# Substitutions at the interface of a nanobody and a DUF6894 protein

The target is a DUF6894 domain-containing protein from Methylobacterium, or possibly one domain of it.

Target sequence: MAPRFYLDLIDGDETVPDEGGLETPDLDAATAHAQAVLREIRLAGRLTGALGPWEIVIRDARGRALRRIAVS

Starting nanobody sequence: QVQLVESGGGLVQAEGSLRLSCLVSGDIPDLLLPGWYRQAPGKQREFVARIWPGGYTSDADSVRGRFTISKDNSKKTLYLQMGSLQPEDTAVYYCRLYWRGGYWGQGTQVTVSS

Predicted structure:
Amino acid sequence: MAPRFYLDLIDGDETVPDEGGLETPDLDAATAHAQAVLREIRLAGRLTGALGPWEIVIRDARGRALRRIAVS
Amino acid sequence: QVQLVESGGGLVQAEGSLRLSCLVSGDIPDLLLPGWYRQAPGKQREFVARIWPGGYTSDADSVRGRFTISKDNSKKTLYLQMGSLQPEDTAVYYCRLYWRGGYWGQGTQVTVSS
């Protein structure tokens, strides 16, 4: 079974939790997904004038934070 | 400025199906982090499903395998296909768009009889 990771989005003071998660082979694969999500959010932000900051915290199934990724 | 209007709710027997729609109107560039939530009588509002950028979806354990979220960006419409409905799915269903705190619809009632 592939491990499941949870990609919580932090948009300034607000957290949008990923309550369903994503099955990927490993944390590096989860990180690639998180980077793609952040690129899409930054593009949408440029269309509306929103500039971040945006971060994703990757958690495991037990809720432990494994990696934090940010874009500016 | 932005309005979300849910539709498609109603009364259905257990094991039945319903499709909810959420029409988004107003000046918004795209459906960013669209999702569905629900609130049953006497309970807190809970997450049902969300579409993340890149098309990946997440759903609550309680609905996994039974509900499918989808969207049509050209029509600014979010959908929730609900199958294998049970009485425990009875709730007011709300759509939400995330953008700096988010936008909510007024909700549509789904009632599942045994």
């Amino acid at each position: 079974m592939a491990p499941r990771f949870y990609l919580d989005l932090i948009d300034g003071d607000e957290t949008v939790p990923d309550e369903g998660g994503l099955e990927t082979p490993d944390l590096d694969a989860a990180t690639a997904h998180a980077q793609a999500v952040l690129r899409e959010i930054r593009l949408a932000g440029r269309l509306t004038g929103a500039l971040g900051p945006w971060e994703i915290v990757i958690r495991d199934a037990r809720g432990r934070a494994l990696r934090r990724i940010a874009v500016s | 400025q932005v309005q979300l209007v849910e539709s498609g709710g109603g009364l259905v027997q257990a094991e039945g199906s319903l499709r909810l729609s959420c029409l988004v109107s107003g000046d918004i560039p795209d459906l960013l982090l669209p999702g569905w939530y629900r609130q049953a009588p006497g309970k807190q509002r809970e997450f049902v499903a969300r579409i993340w950028p890149g098309g990946y979806t997440s759903d609550a354990d309680s609905v996994r395998g039974r509900f499918t979220i989808s969207k049509d960006n050209s029509k600014k419409t979010l959908y929730l296909q609900m199958g294998s409905l049970q009485p425990e799915d009875t709730a007011v269903y709300y759509c939400r768009l995330y953008w700096r705190g988010g936008y909510w619809g007024q909700g549509t009632q789904v009632t599942v009889s045994s």

Every structure and binding effect described here is predicted by computation rather than measured. Residues are numbered sequentially along each chain, not by an antibody scheme.

The site includes a target helix bearing V37, E40, I41, A44 and T48, which meets binder P29, P53 and W99. Target strands present D11, E14 and V16 to binder R96 and Y98 in CDR3. A target loop, P17 to L22, faces CDR2 and the nearby framework. The starting nanobody serves as the best design so far until a candidate outranks it.

## Candidate 1: P53S and W99Y

Q: How is binding expected to change with P53S and W99Y?

A: It is likely much impaired. Binder P53 in CDR2 originally rests against target V37, E40 and I41, while W99 in CDR3 covers target A44, G45, T48 and A50. The candidate cannot be placed reliably on the target. Both substitutions may remove useful nonpolar surface, but their effects cannot be separated.

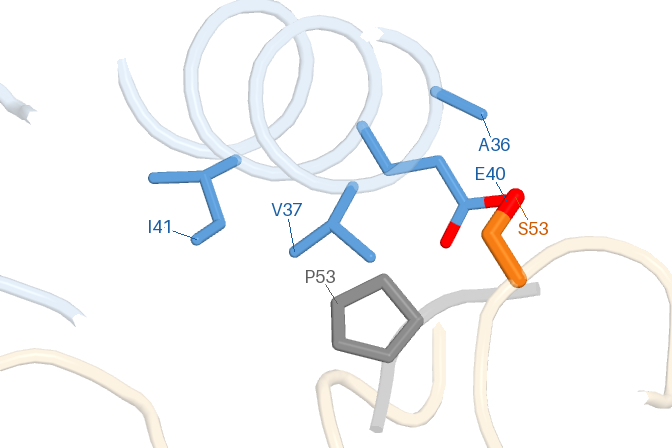
P53S beside target V37, E40 and I41, with the old side chain gray, the new one orange and target residues blue. These views use one predicted model apiece and draw its polar contacts as dashes; the discussion ignores those that don't recur across predictions.

## Candidate 2: P29D and S58L

Q: Is a gain, a loss or no change predicted from P29D and S58L?

A: A large loss. Beforehand, binder P29 in CDR1 touches target T48, and S58 in CDR2 hydrogen-bonds to target D18 while lying against G20. No trustworthy bound arrangement emerges afterward. Leucine lacks the hydroxyl for that bond and may crowd the loop, though the new charge at binder position 29 could also contribute.

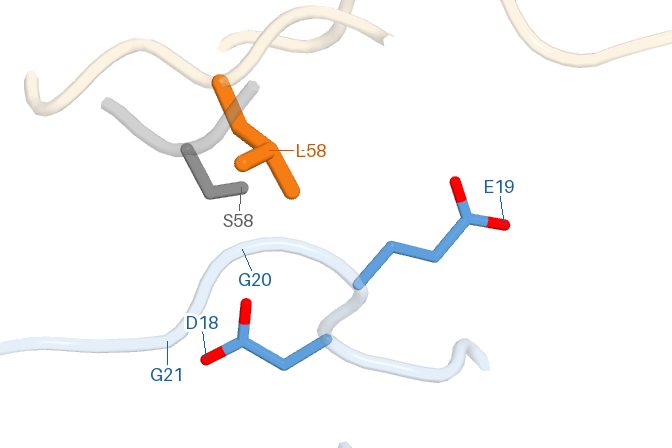
S58L with target D18, E19, G20 and G21.

## Candidate 3: L33I and S58T

Q: Do L33I and S58T reduce the binder's predicted affinity?

A: Yes, it seems to fall sharply. Binder L33 in CDR1 only grazes target L9, whereas binder S58 bonds to target D18. Both substitutions are conservative, yet the candidate's placement is uncertain. Threonine keeps a hydroxyl, so the trouble may be branching close to the backbone, which both new residues introduce.

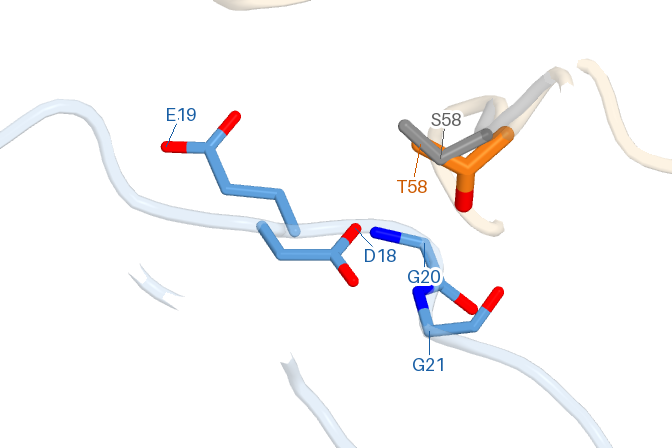
S58T near target D18 to G21, with the candidate overlaid on the earlier design's pose.

## Candidate 4: Y56G and D59E

Q: What is expected of Y56G and D59E relative to the best design so far?

A: Binding is likely far weaker. In CDR2, binder Y56 hydrogen-bonds to target D18 and leans on L22, while binder D59 just brushes target E19 and G20. The new complex is too uncertain to read. Losing tyrosine's ring and hydroxyl is a plausible cause, although D59E is not tested separately.

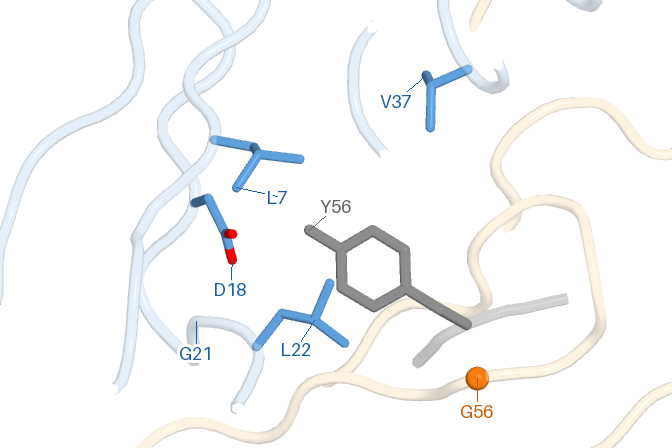
Y56G among target L7, D18, G21, L22 and V37.

## Candidate 5: W52Y and R100L

Q: Gain, loss or no change in modelled binding from W52Y and R100L?

A: A loss. Binder W52 in CDR2 lies against target L9 and D18; tyrosine instead hydrogen-bonds to D18 and touches V37. In CDR3, R100 skims target D11 and A50, but leucine finds no lasting partner. Binder R50 gains a salt bridge to target E19, and binder S58 a bond to the target G21 backbone. These added polar contacts do not explain the decline.

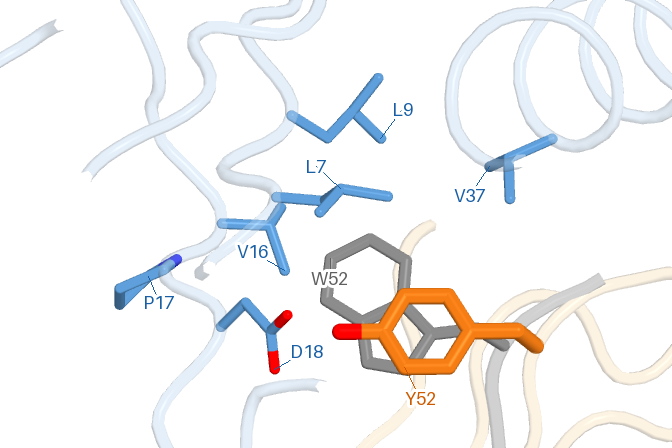
W52Y with target L9, D18 and V37 among its neighbours.

## Candidate 6: L33M and Y98R

Q: Do L33M and Y98R lower the computed affinity?

A: Yes, it appears much lower. Binder Y98 hydrogen-bonds to target D11 and lies across D11, E14 and V16. Arginine retains the V16 contact and forms salt bridges with both acids. Binder M33, like the leucine before it, makes only glancing contact, here with target L9 and V16. Charge pairing carries a cost in shedding water and may be a poor replacement for the ring.

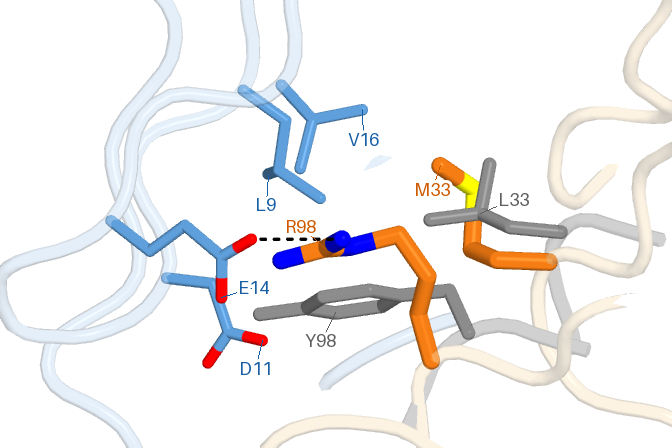
Y98R and L33M with target L9, D11, E14 and V16.

## Candidate 7: L33P and Y98I

Q: How is binding expected to fare with L33P and Y98I?

A: It is likely impaired. Binder P33 settles against target L9 and V16, but binder I98 keeps only V16, giving up target D11 and E14. Packing shifts elsewhere: binder L31 reaches target A50 and W54, while binder P29 and W99 leave target T48. The new nonpolar contacts may not repay those losses, and proline could also reshape CDR1.

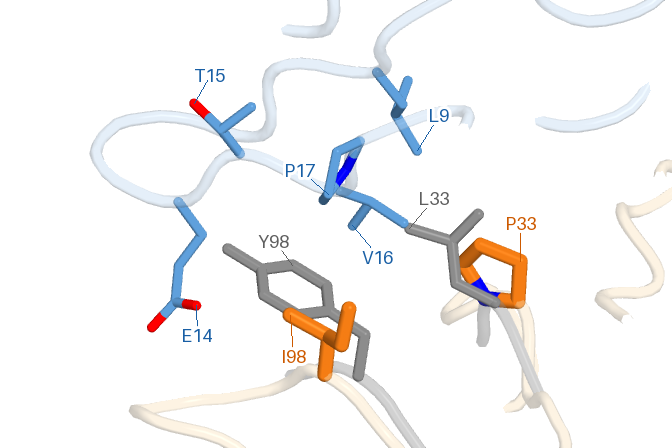
Y98I and L33P near target L9, E14 and V16, with the old binder overlaid on the new pose.

## Candidate 8: R96E and R100F

Q: Do R96E and R100F bring a predicted gain, a loss or no change?

A: A gain, and both are carried forward. Binder R96 gives up its salt bridge to target E14, and glutamate has no stable contact. At binder position 100, a loosely engaged arginine becomes a ring nestled among target I41, A44, G45, A50 and W54. Binder L32 also gains target A44, and binder Y56 bonds to the target G21 backbone. Covering the nonpolar patch may help, but neither CDR3 substitution can be credited alone.

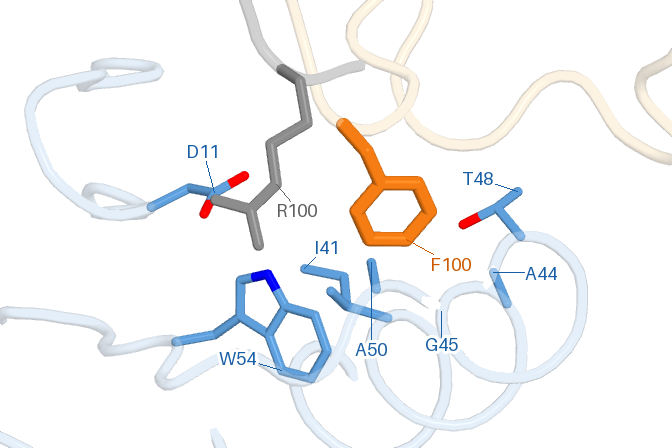
R100F with target D11, I41, A44, G45, A50 and W54.

## Candidate 9: Y56K and D59N

Q: Do Y56K and D59N reduce predicted affinity relative to the new best design so far?

A: Yes, it seems to drop steeply. Binder Y56 now bonds to target D18 and the backbone of G21 and L22, and presses against the latter pair. Binder D59 hardly reaches target G20. The candidate yields no dependable pose. Lysine could in principle pair with target D18, but it probably cannot reproduce the ring's flat fit.

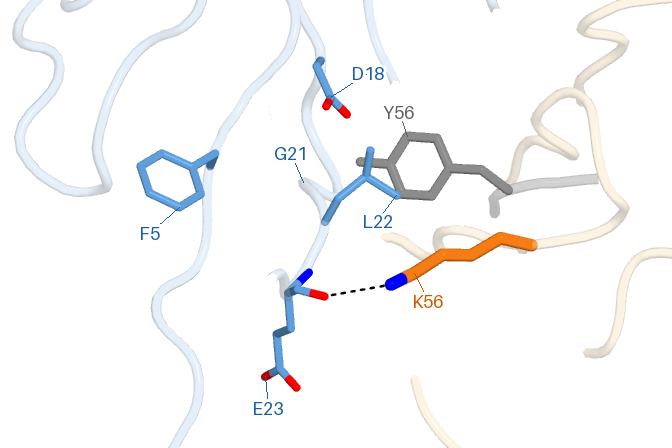
Y56K beside target F5, D18, G21, L22 and E23.

## Candidate 10: L32Y and W52Y

Q: What binding outcome is expected from L32Y and W52Y?

A: Most likely a severe decline. Binder L32 in CDR1 contacts target I41 and A44, and tyrosine keeps only A44. Binder Y52 again bonds to target D18 and exchanges L9 for V37, while binder Y56 loses its bonds to the target backbone. Extra bulk beside the helix may disturb the fit, though either substitution could be responsible.

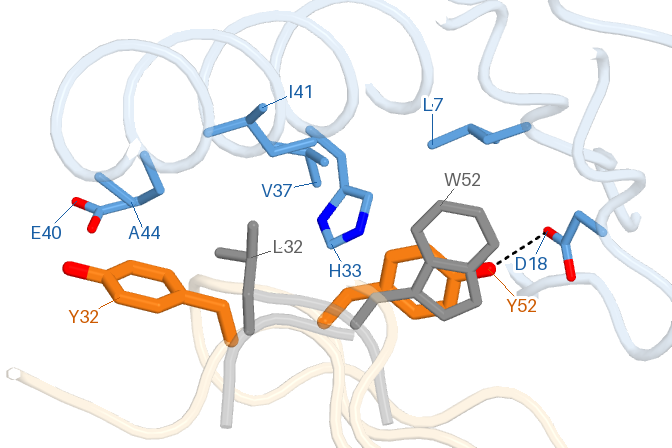
W52Y and L32Y with target D18, V37, I41 and A44.

## Candidate 11: W52Q and E96R

Q: Gain, loss or no change in computed binding from W52Q and E96R?

A: A large loss. Glutamine removes the binder ring that rests on target L9 and D18. E96R restores the arginine that once paired with target E14, but without a credible pose there is no telling whether the bridge returns. The ring, the glutamate or both may matter.

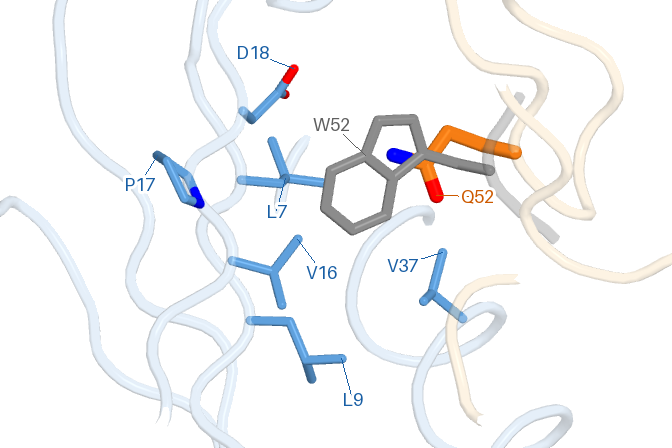
W52Q among target L9, V16, P17, D18 and V37.

## Candidate 12: Y56R and W99G

Q: Do Y56R and W99G weaken the modelled affinity?

A: Yes, it seems to decrease. In place of tyrosine's hydrogen bond, binder R56 makes a salt bridge to target D18, and it retains the G21 backbone bond and L22 packing. Binder G99 loses tryptophan's hold on target A44 and T48. Binder W52 also leaves target L9, and binder R64 loses its bond to target G20. Reduced packing may outweigh the new charge pair.

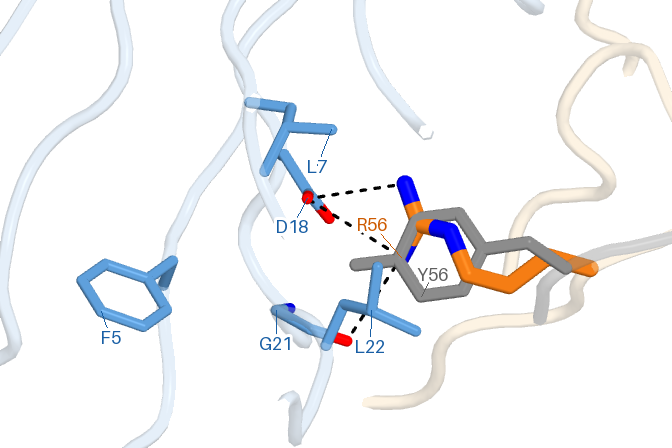
Y56R with target F5, L7, D18, G21 and L22.

## Candidate 13: Y56D and Y98F

Q: How are Y56D and Y98F expected to compare with the best design so far?

A: Binding is likely much worse. The nanobody shifts: its D56 bonds to target H33 instead of the D18 loop, and its F98 moves from target L9, D11 and V16 to A44 and T48. Binder S58 loses its bond to target D18 too. Repulsion between binder D56 and target D18, or removal of the hydroxyl that bonds to target D11, could drive the move.

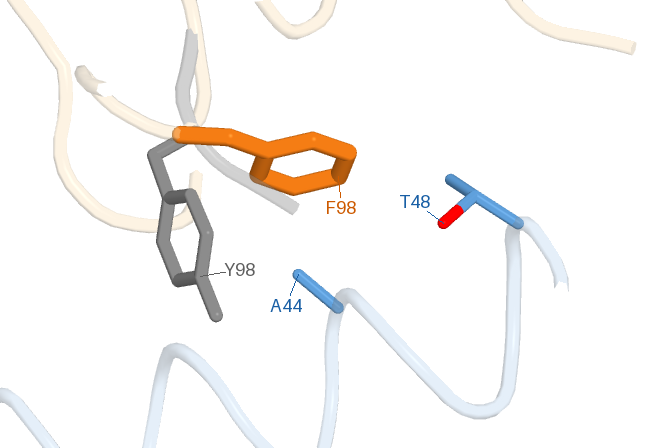
Y98F near target A44 and T48, with the old binder overlaid on the new pose.

## Candidate 14: W52Y and F100R

Q: Is the prediction for W52Y and F100R a gain, a loss or no change?

A: A gain, and both are carried forward. Where tryptophan rested on target L9 and D18, binder Y52 only skims target P17, D18, V37 and I41. Binder R100 trades phenylalanine's packing for a hydrogen bond to the target G49 backbone. In CDR1, P29, L32 and L33 gain target T48, W54 and L9, respectively, while binder P53 leaves target V37 and binder Y56 leaves target G21.

Closer CDR1 packing may compensate, but the contacts do not fully explain the gain. W52Y also appears in two losing candidates, so its value may depend on the residues around it.

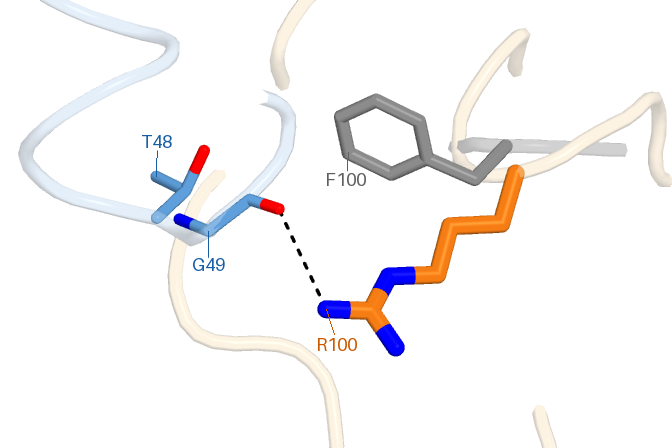
F100R near target T48 and G49, with the old binder overlaid on the new pose.

## Candidate 15: L33F and S58R

Q: Do L33F and S58R reduce the expected affinity of this updated design?

A: Yes, apparently by a wide margin. Binder L33 now fits against target L9 and W54, and binder S58 bonds to target D18 and the backbone of G20 and G21. The candidate has no convincing placement. Both replacements are larger and may overfill these spaces.

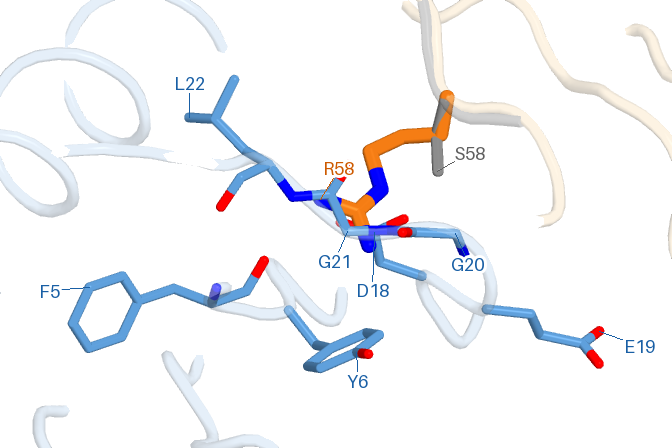
S58R near target F5, Y6 and D18 to L22, with the candidate overlaid on the earlier design's pose.

## Candidate 16: P53I and S58A

Q: What is the expected effect of P53I and S58A on binding?

A: It is likely greatly impaired. Binder P53 sits against target E40, I41 and A44, and binder S58 bonds to the target loop; their replacements cannot be located with confidence. Alanine is small but lacks a hydroxyl, which fits a need for both compactness and hydrogen bonding. Replacing proline may also alter the shape of CDR2.

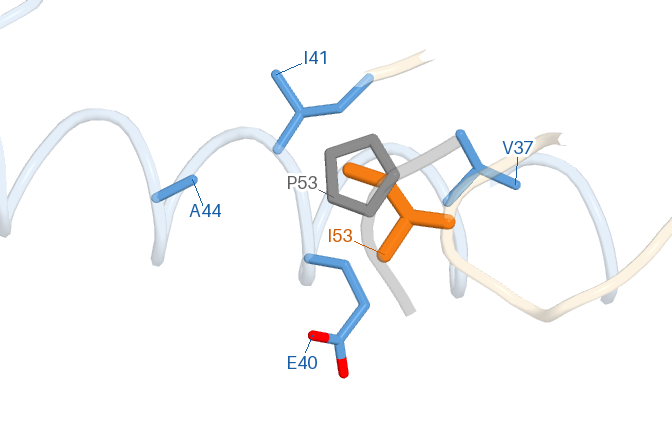
P53I beside target V37, E40, I41 and A44.

## Candidate 17: R50K and Y98W

Q: Gain, loss or no change in predicted binding from R50K and Y98W?

A: A large loss. In CDR2, K50 scarcely reaches target V16, on which arginine rested. Binder W98 still covers target D11 and V16 but lacks tyrosine's D11 hydrogen bond and W54 contact. Binder R100 also loses its bond to target G49. Added packing by binder Y52 and P53 on target V37 seems insufficient to compensate.

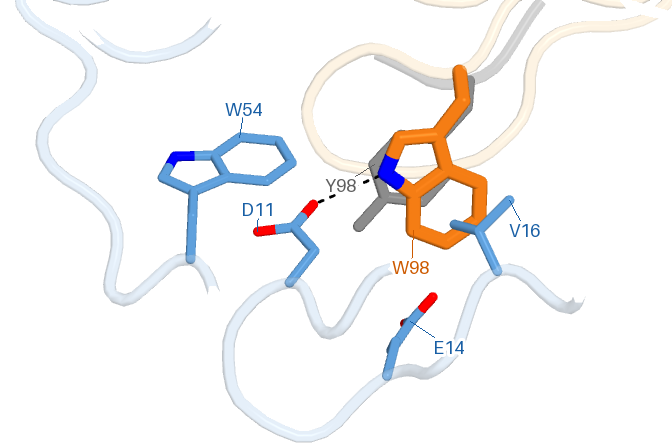
Y98W with target D11, E14, V16 and W54.

## The resulting design: W52Y and R96E

Candidate 14 is the overall best, with far better predicted binding than the start. Because binder position 100 returns to arginine, its only net substitutions are W52Y and R96E.

Final sequence: QVQLVESGGGLVQAEGSLRLSCLVSGDIPDLLLPGWYRQAPGKQREFVARIYPGGYTSDADSVRGRFTISKDNSKKTLYLQMGSLQPEDTAVYYCELYWRGGYWGQGTQVTVSS

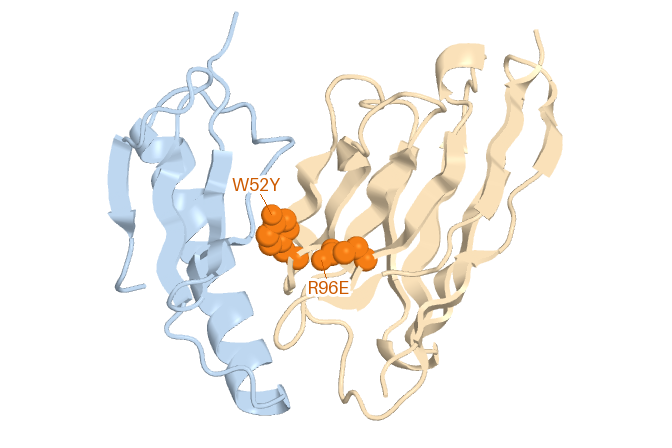
The whole final complex, with the target pale blue, the binder pale orange and the side chains from W52Y and R96E as orange spheres.

## What this target wants from a binder

The final interface is modelled confidently, but every candidate pairs two substitutions, so preferences at single positions remain inferences.

At the target loop and strands, the predictions favor hydroxyl-bearing side chains of the right size. Binder S58 is small enough to bond to target D18 and the G20 and G21 backbone. Binder Y56 bonds to target D18 while covering L7, L22 and V37, and binder Y98 bonds to target D11 while covering V16 and W54. Binder F47, R50 and R64 add support at target E19, V16 and G20, respectively.

Along the helix and neighbouring strands, the predictions favor modest nonpolar residues: binder P53 against target E40, I41 and A44, binder P29 against target T48, and binder L32 and L33 around target W54.

The favored combination also includes binder Y52, E96 and R100, the last bonding to the target G49 backbone. Neither Y52 nor E96 makes firm contact, so any benefit from them may be indirect.

The predictions argue against replacing binder S58, Y56, Y98 or P53, and against adding aromatic bulk at binder positions 32 and 33. They also discourage trading an interface tyrosine for a positive charge merely because the target is acidic nearby: even where new salt bridges form, those candidates have weaker predicted binding.